Client: How can a small helical binder cover a greasy patch bordered by acidic side chains? The target is ribosome maturation factor RimM from Chloroflexota.

Target sequence: MSDKADLPEPKSTQSSQRGSVESSAEPHFLAVGRISRPHGVQGEVRVELLTDHPERFEWLEAIYVGEQNPRLVPIESVRHHQGVVLLKLAGYPSRTEAELLRGELLQVLEADAVPLAEDEYYLYRLIGVAVYTEDGKHLGRISEILETGANNVFVVEGEERQYLLPDIRDVVKEIDLESGRMTIHPMPGLLD

Starting binder, 63 residues: SDEELLEWLLIIKEALDARDRRKVRRGELTPEEAEAKREQTPRWVEEKLERHRARRRAEEGGQ

The predicted pose of the binder on its target:
Amino acid sequence: MSDKADLPEPKSTQSSQRGSVESSAEPHFLAVGRISRPHGVQGEVRVELLTDHPERFEWLEAIYVGEQNPRLVPIESVRHHQGVVLLKLAGYPSRTEAELLRGELLQVLEADAVPLAEDEYYLYRLIGVAVYTEDGKHLGRISEILETGANNVFVVEGEERQYLLPDIRDVVKEIDLESGRMTIHPMPGLLD
Amino acid sequence: SDEELLEWLLIIKEALDARDRRKVRRGELTPEEAEAKREQTPRWVEEKLERHRARRRAEEGGQ
């Protein structure tokens, strides 16, 4: 019988154990989900949630995949289906590739893991809303909302340029989420 | 008024700076890159304000 002595594992490849030297201090990760299994044939995966705020996935442009050596992967899409988050990650175009993600931990930097307030959920619903001036000119659609502690700024992508519109009463006149439209006052100097 | 436009442009500048600070915390920008971008924003604000003032002078000539 070959000797199965209890040898210490060859830890050479486990960049895992680390964590000591590091690297320092550095980024502290917070787990927000774990990939359970592929969904469909287009590369989506089902995410077992480890956060109380699953809508936060809608705000992420990229997410860290892996526990001990997390790597940043862009998110192509997120959707919610019957209480489950379905995530599409760049680089995993079909079920075959998505199967490689089974069991992987999804993490964010702790510095970015801020609890969502109710008004942050409302802001998330504004992405994609069509923006018009009061006289009917279509400026484009909201692609991003820049948050500050005081006022937010809407980034509106038009066909030929981008507009930056402060979220204040003198500028934003109406928001109709049912029709997906926002109306703004075209202040001179703001739309140049 | 010029003061209102300046106020709104400064709101926009602060929002852009805040986004860059978040990127620094996420490792997507260095502090030096963020500082360089922060220094360029005052020029952008001045250009918008100058354009607004020029438009107002043309309008005053019609009043």

Consultant: All structures and outcomes here are computed, not measured. The binder's first helix lies across the target's L146, V153, L164 and P166, while its R19 and R55 form salt bridges with the target's E144 and D192.

Client: Hypothetically, would I11V, R19G and R51T together make this binder worse at binding the target or better?

Consultant: Worse, by prediction, and the variant has no reliable pose. Originally, binder I11 rests against target N151, R19 pairs with E144 and covers L146, and R51, on the second helix, grazes D192. Losing R19's charge and reach could be costly, but the three effects cannot be separated.

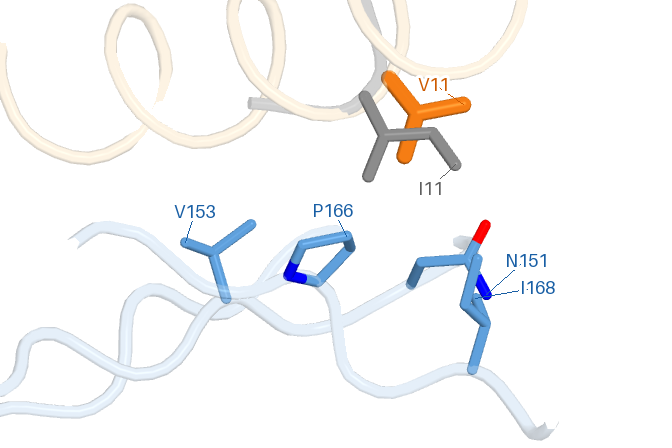
I11V overlaid on the earlier pose near target N151, V153, P166 and I168, with old side chains gray, new ones orange and target residues blue. These views use one predicted model apiece and draw its polar contacts as dashes; the discussion ignores those that don't recur across predictions.

Client: Is R55H deleterious to binding?

Consultant: Yes, it is predicted to be. Histidine is shorter and mostly uncharged, so it is unlikely to reproduce arginine's salt bridge to target D192. Without a dependable pose, though, the cause remains uncertain.

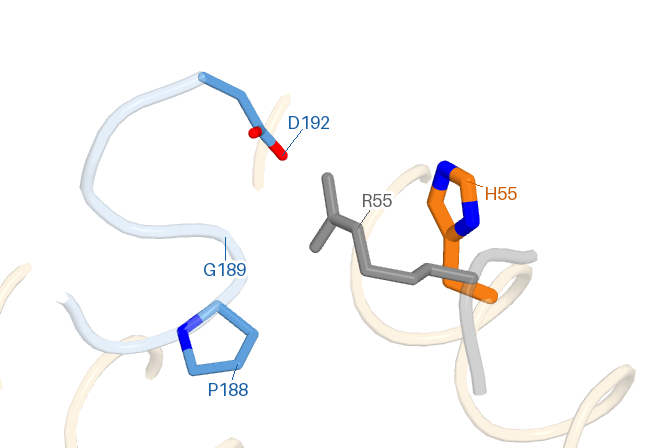
R55H overlaid on the earlier pose near target P188, G189 and D192.

Client: Does A15L enhance affinity?

Consultant: No, predicted affinity is diminished, and no convincing complex emerges. This first-helix alanine sits against target L146 and V153, where leucine probably lacks room.

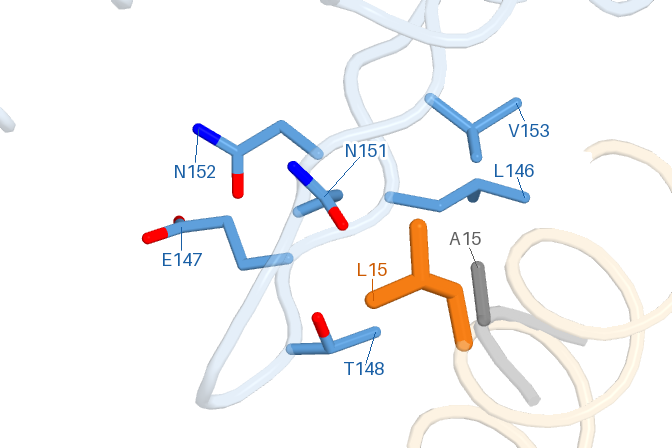
A15L overlaid on the earlier pose near target L146, T148 and V153.

Client: What would you expect from I12P?

Consultant: Probably weaker binding in the model, with no trustworthy pose. Binder I12 lies on target V153, L164 and P166. Proline offers less hydrophobic surface and cannot donate a backbone hydrogen bond, so it may distort the helix.

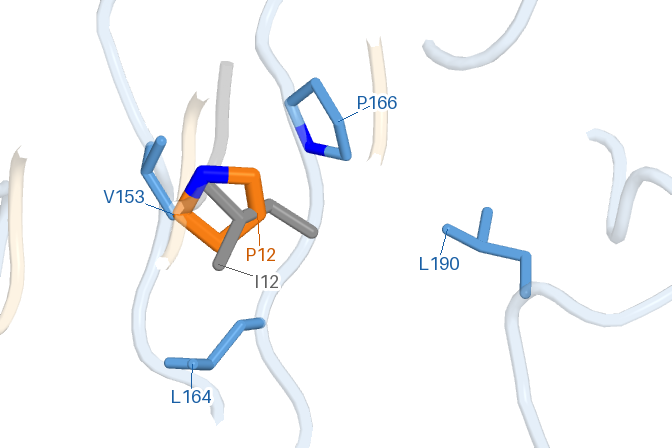
I12P with target V153, L164, P166 and L190.

Client: Predict the effect of A15G on complex formation.

Consultant: It is predicted to be favoured, making this variant the current lead. Glycine only brushes target L146, T148 and V153, and binder I12 loses its contact with V153. Fewer contacts do not explain a gain, but alongside A15L this suggests the helix needs clearance here.

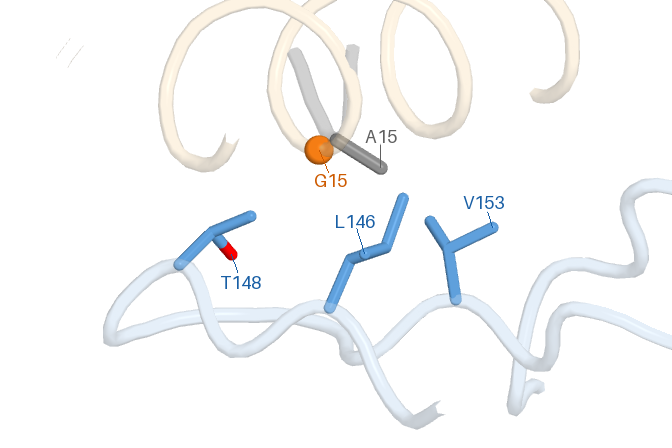
A15G, with the old binder overlaid on the new pose, near target L146, T148 and V153.

Client: Would R25E with R26K help or hurt?

Consultant: Neither, in the model, so the current lead stays. Binder position 25 has no lasting contact either way, and lysine drops R26's glancing contact with target Q82 and G83. Binder W8 picks up target V171, to no evident benefit.

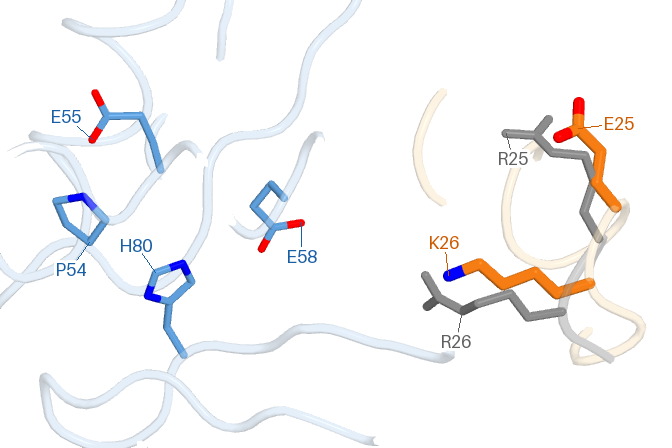
R25E and R26K with target P54, E55, E58 and H80.

Client: Is L16Q deleterious?

Consultant: Yes, according to the prediction. Both side chains lie against target L164, but a polar amide is presumably a poorer partner for that leucine.

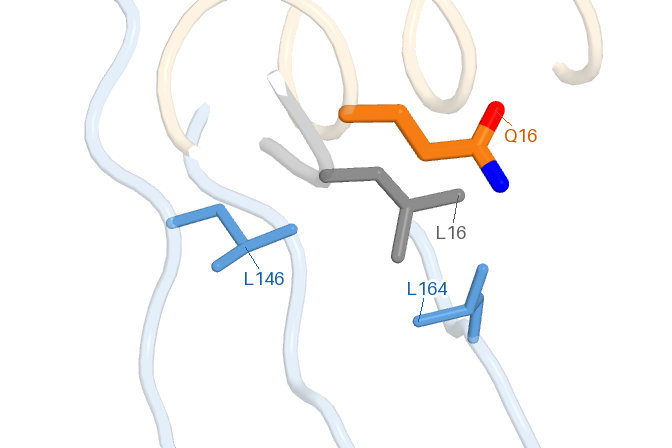
L16Q with target L146 and L164.

Client: Do E14V and R26I enhance affinity over the current lead?

Consultant: No, computed affinity falls. Valine keeps the glutamate's contact with target T148, while isoleucine settles against target V47 and E48 instead of Q82 and G83. The contacts do not explain the loss, although both β-branched residues suit helices less well than those they replace.

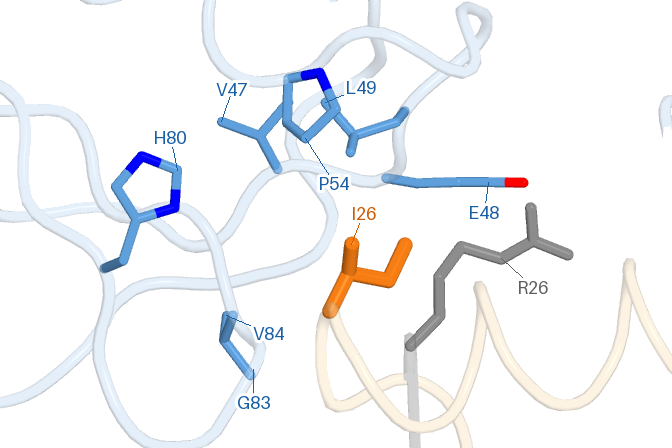
R26I with target V47, E48, G83 and V84.

Client: What should L16M do to binding strength?

Consultant: It is predicted to weaken it. Methionine still meets target L164 and is hydrophobic. Taken with L16Q, this suggests leucine's compact, branched shape matters as well as its greasiness.

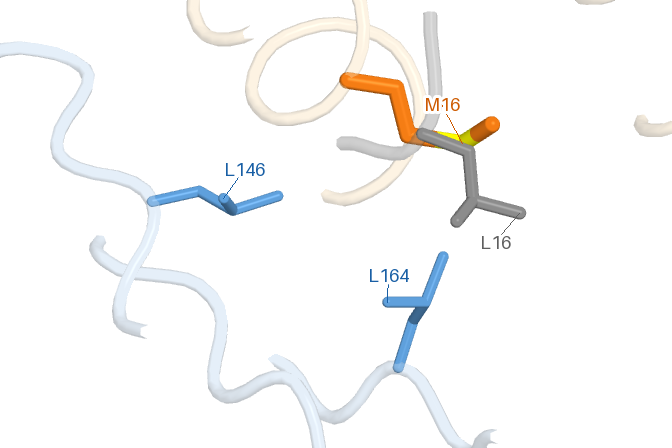
L16M with target L146 and L164.

Client: How do I12F and R25H affect complex formation?

Consultant: They are predicted to disfavour it. Binder position 25 stays out of contact, while phenylalanine adds target V153, L165 and L190 to isoleucine's L164 and P166. However, the pose shifts: binder I11 leaves target N151 and P166 for T148, which binder E14 loses. The ring may gain its contacts by displacing its neighbours.

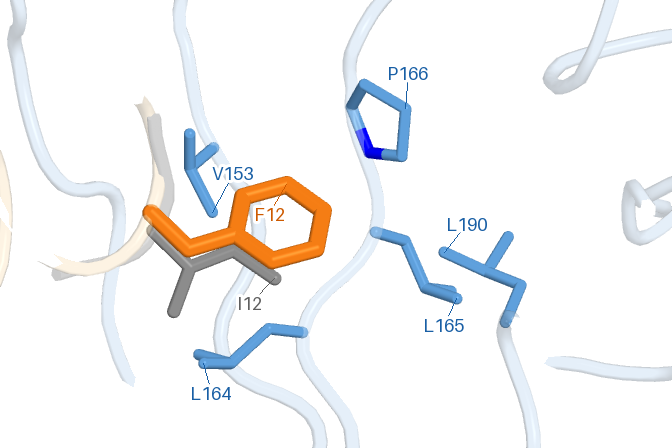
I12F, with the old binder overlaid on the new pose, near target V153, L164, P166 and L190.

Client: Hypothetically, would E3R, I11E and I12M leave the binder worse at holding the target, or better?

Consultant: Far worse, by prediction, with no credible pose. Binder E3 has no steady partner, but I11 sits on target N151 and P166, and I12 on L164 and P166. Putting charge and flexibility into that hydrophobic pair is a plausible cause, though no mutation is isolated.

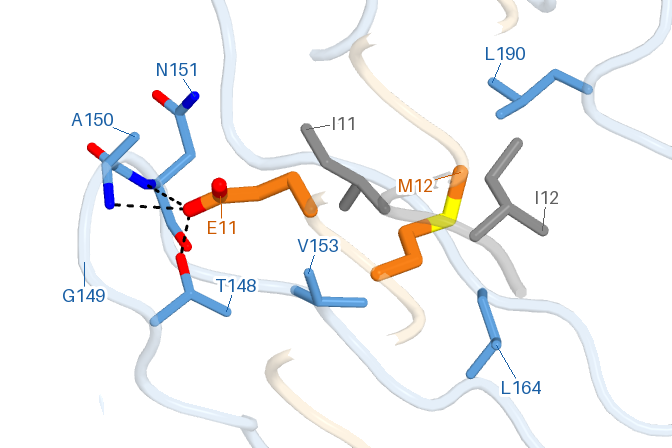
I11E and I12M with target N151, V153, L164 and L190.

Client: Is I11A with P42F deleterious?

Consultant: Yes, severely so in the model, which finds no reliable placement. Alanine removes most of the side chain that meets target N151 and P166. Binder P42, on the second helix, makes no steady contact, but phenylalanine there could still affect the fold.

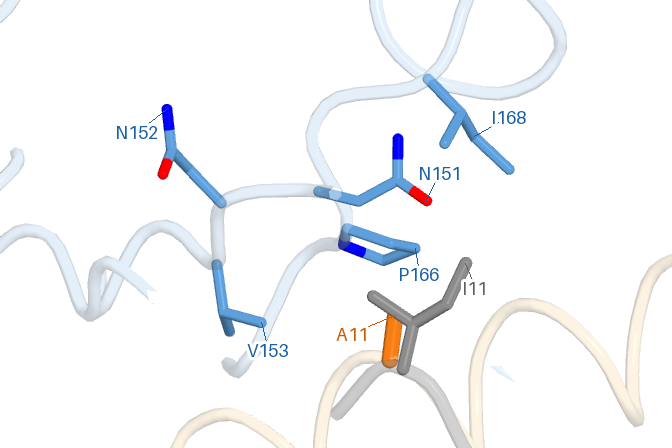
I11A overlaid on the earlier pose near target N151, V153, P166 and I168.

Client: Do E14Y, A18N and R22L enhance affinity?

Consultant: No, it is predicted to drop. Tyrosine keeps the contact with target T148, but binder positions 18 and 22 lose their light touch on target E147. The pose shifts, adding some contacts elsewhere while breaking binder R55's salt bridge to target D192. No single cause stands out.

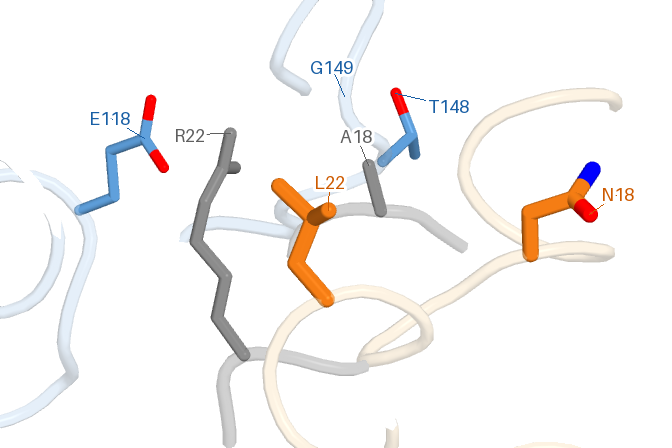
A18N and R22L, with the old binder overlaid on the new pose, near target E118, T148 and G149.

Client: What do you expect of I11P with R26W?

Consultant: Much weaker predicted binding, and no dependable pose. Binder R26 only skims target Q82 and G83, whereas I11 lies on N151 and P166. Proline could spoil both that fit and the helix, although tryptophan may contribute.

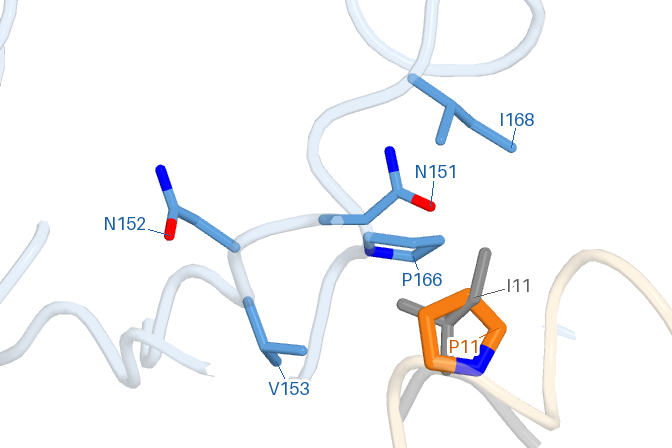
I11P overlaid on the earlier pose near target N151, V153, P166 and I168.

Client: Predict how W8A affects complex formation.

Consultant: It is predicted to be strongly favoured, and this variant becomes the current lead. Tryptophan presses on target P166, I168 and M187; alanine just grazes those and L190, while binder L5 gains M187. The bulky ring may have kept the helix from seating comfortably.

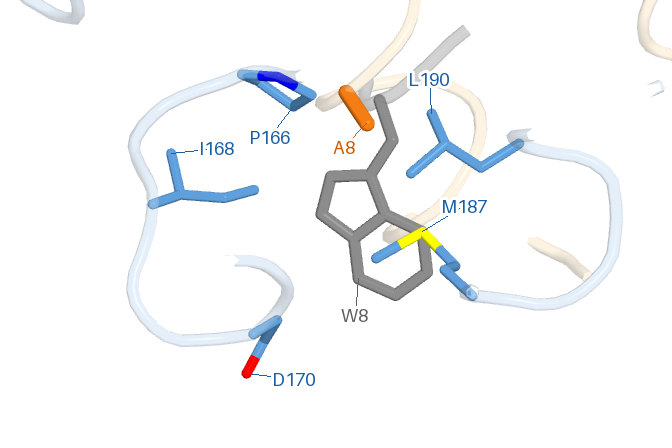
W8A with target P166, I168, D170, M187 and L190.

Client: Would E4D and R22K improve or worsen binding?

Consultant: They improve predicted binding and are carried forward. Like the glutamate, binder D4 touches target M187 and sits near the like-charged D170. Lysine, like arginine, just reaches target E147. The contacts leave this gain unexplained.

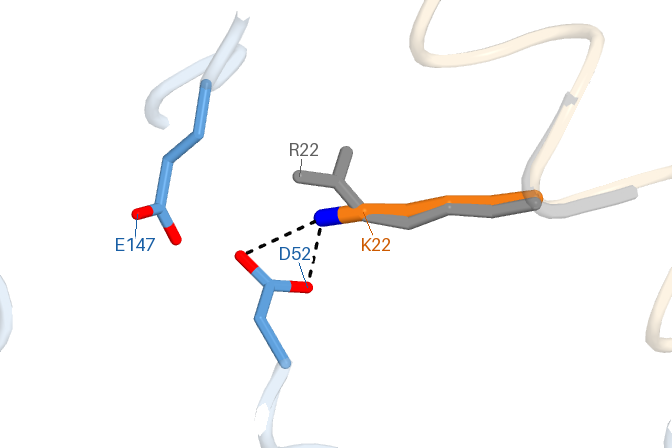
R22K, with the old binder overlaid on the new pose, near target D52 and E147.

Client: Are K22R, P42L and R55A together deleterious?

Consultant: No, they are predicted to be advantageous, and are kept. The pose shifts, and the restored R22 hydrogen-bonds to target E147's backbone. Binder position 42 remains out of contact, and A55 gives up the salt bridge to target D192, so that bridge appears dispensable in this setting. Binder L5, A8 and L16 gain contact with target L190, M187 and L146, respectively. No one mutation can take the credit.

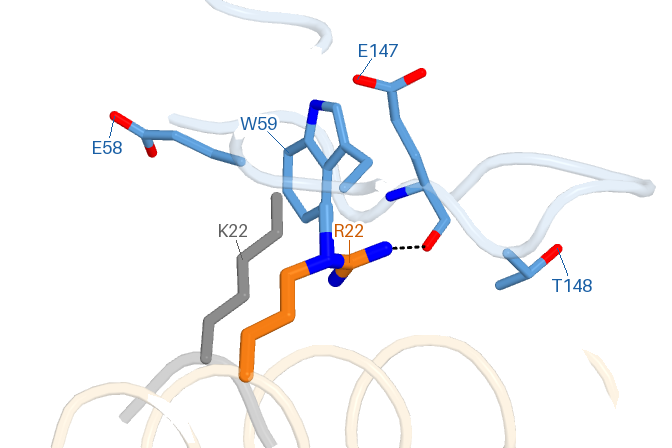
K22R, with the old binder overlaid on the new pose, near target E58, W59, E147 and T148.

Client: Which design is best overall?

Consultant: That last variant, carrying E4D, W8A, A15G, P42L and R55A. It is predicted to bind far better than the starting design, with a confidently modelled interface.

Final sequence: SDEDLLEALLIIKEGLDARDRRKVRRGELTPEEAEAKREQTLRWVEEKLERHRAARRAEEGGQ

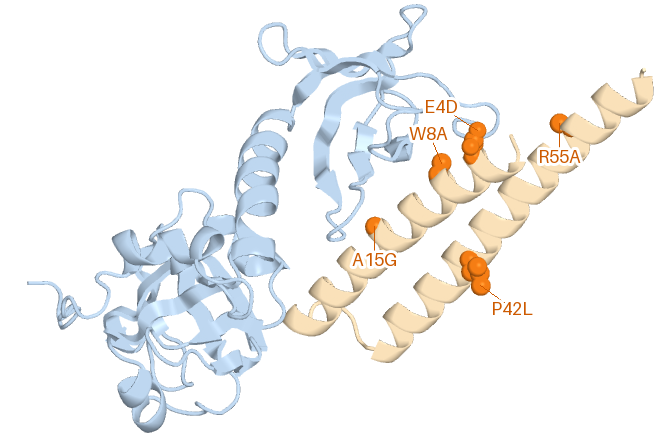
The final complex, with target pale blue, binder pale orange and side chains differing from the start as orange spheres.

Client: What does this target want from a binder?

Consultant: The predictions favour a helix with aliphatic side chains: L5 on target M187, G189 and L190, I11 on N151 and P166, I12 on L164 and P166, and L16 on L146 and L164. In between, very small residues fare best in the models: alanine at binder position 8 and glycine at 15.

At the rim, binder R19 pairs with target E144, R22 and K48 hydrogen-bond to the backbones of E147 and D192, and H52 rests on P188, though none of these is tested alone.

The predictions argue against bulk at binder positions 8 and 15, proline in the contact helix, and glutamine or methionine at 16. Every variant replacing I11 or I12 also fares worse, usually with other mutations present. Overall, the predictions favour a comfortable fit over simply touching more of the target.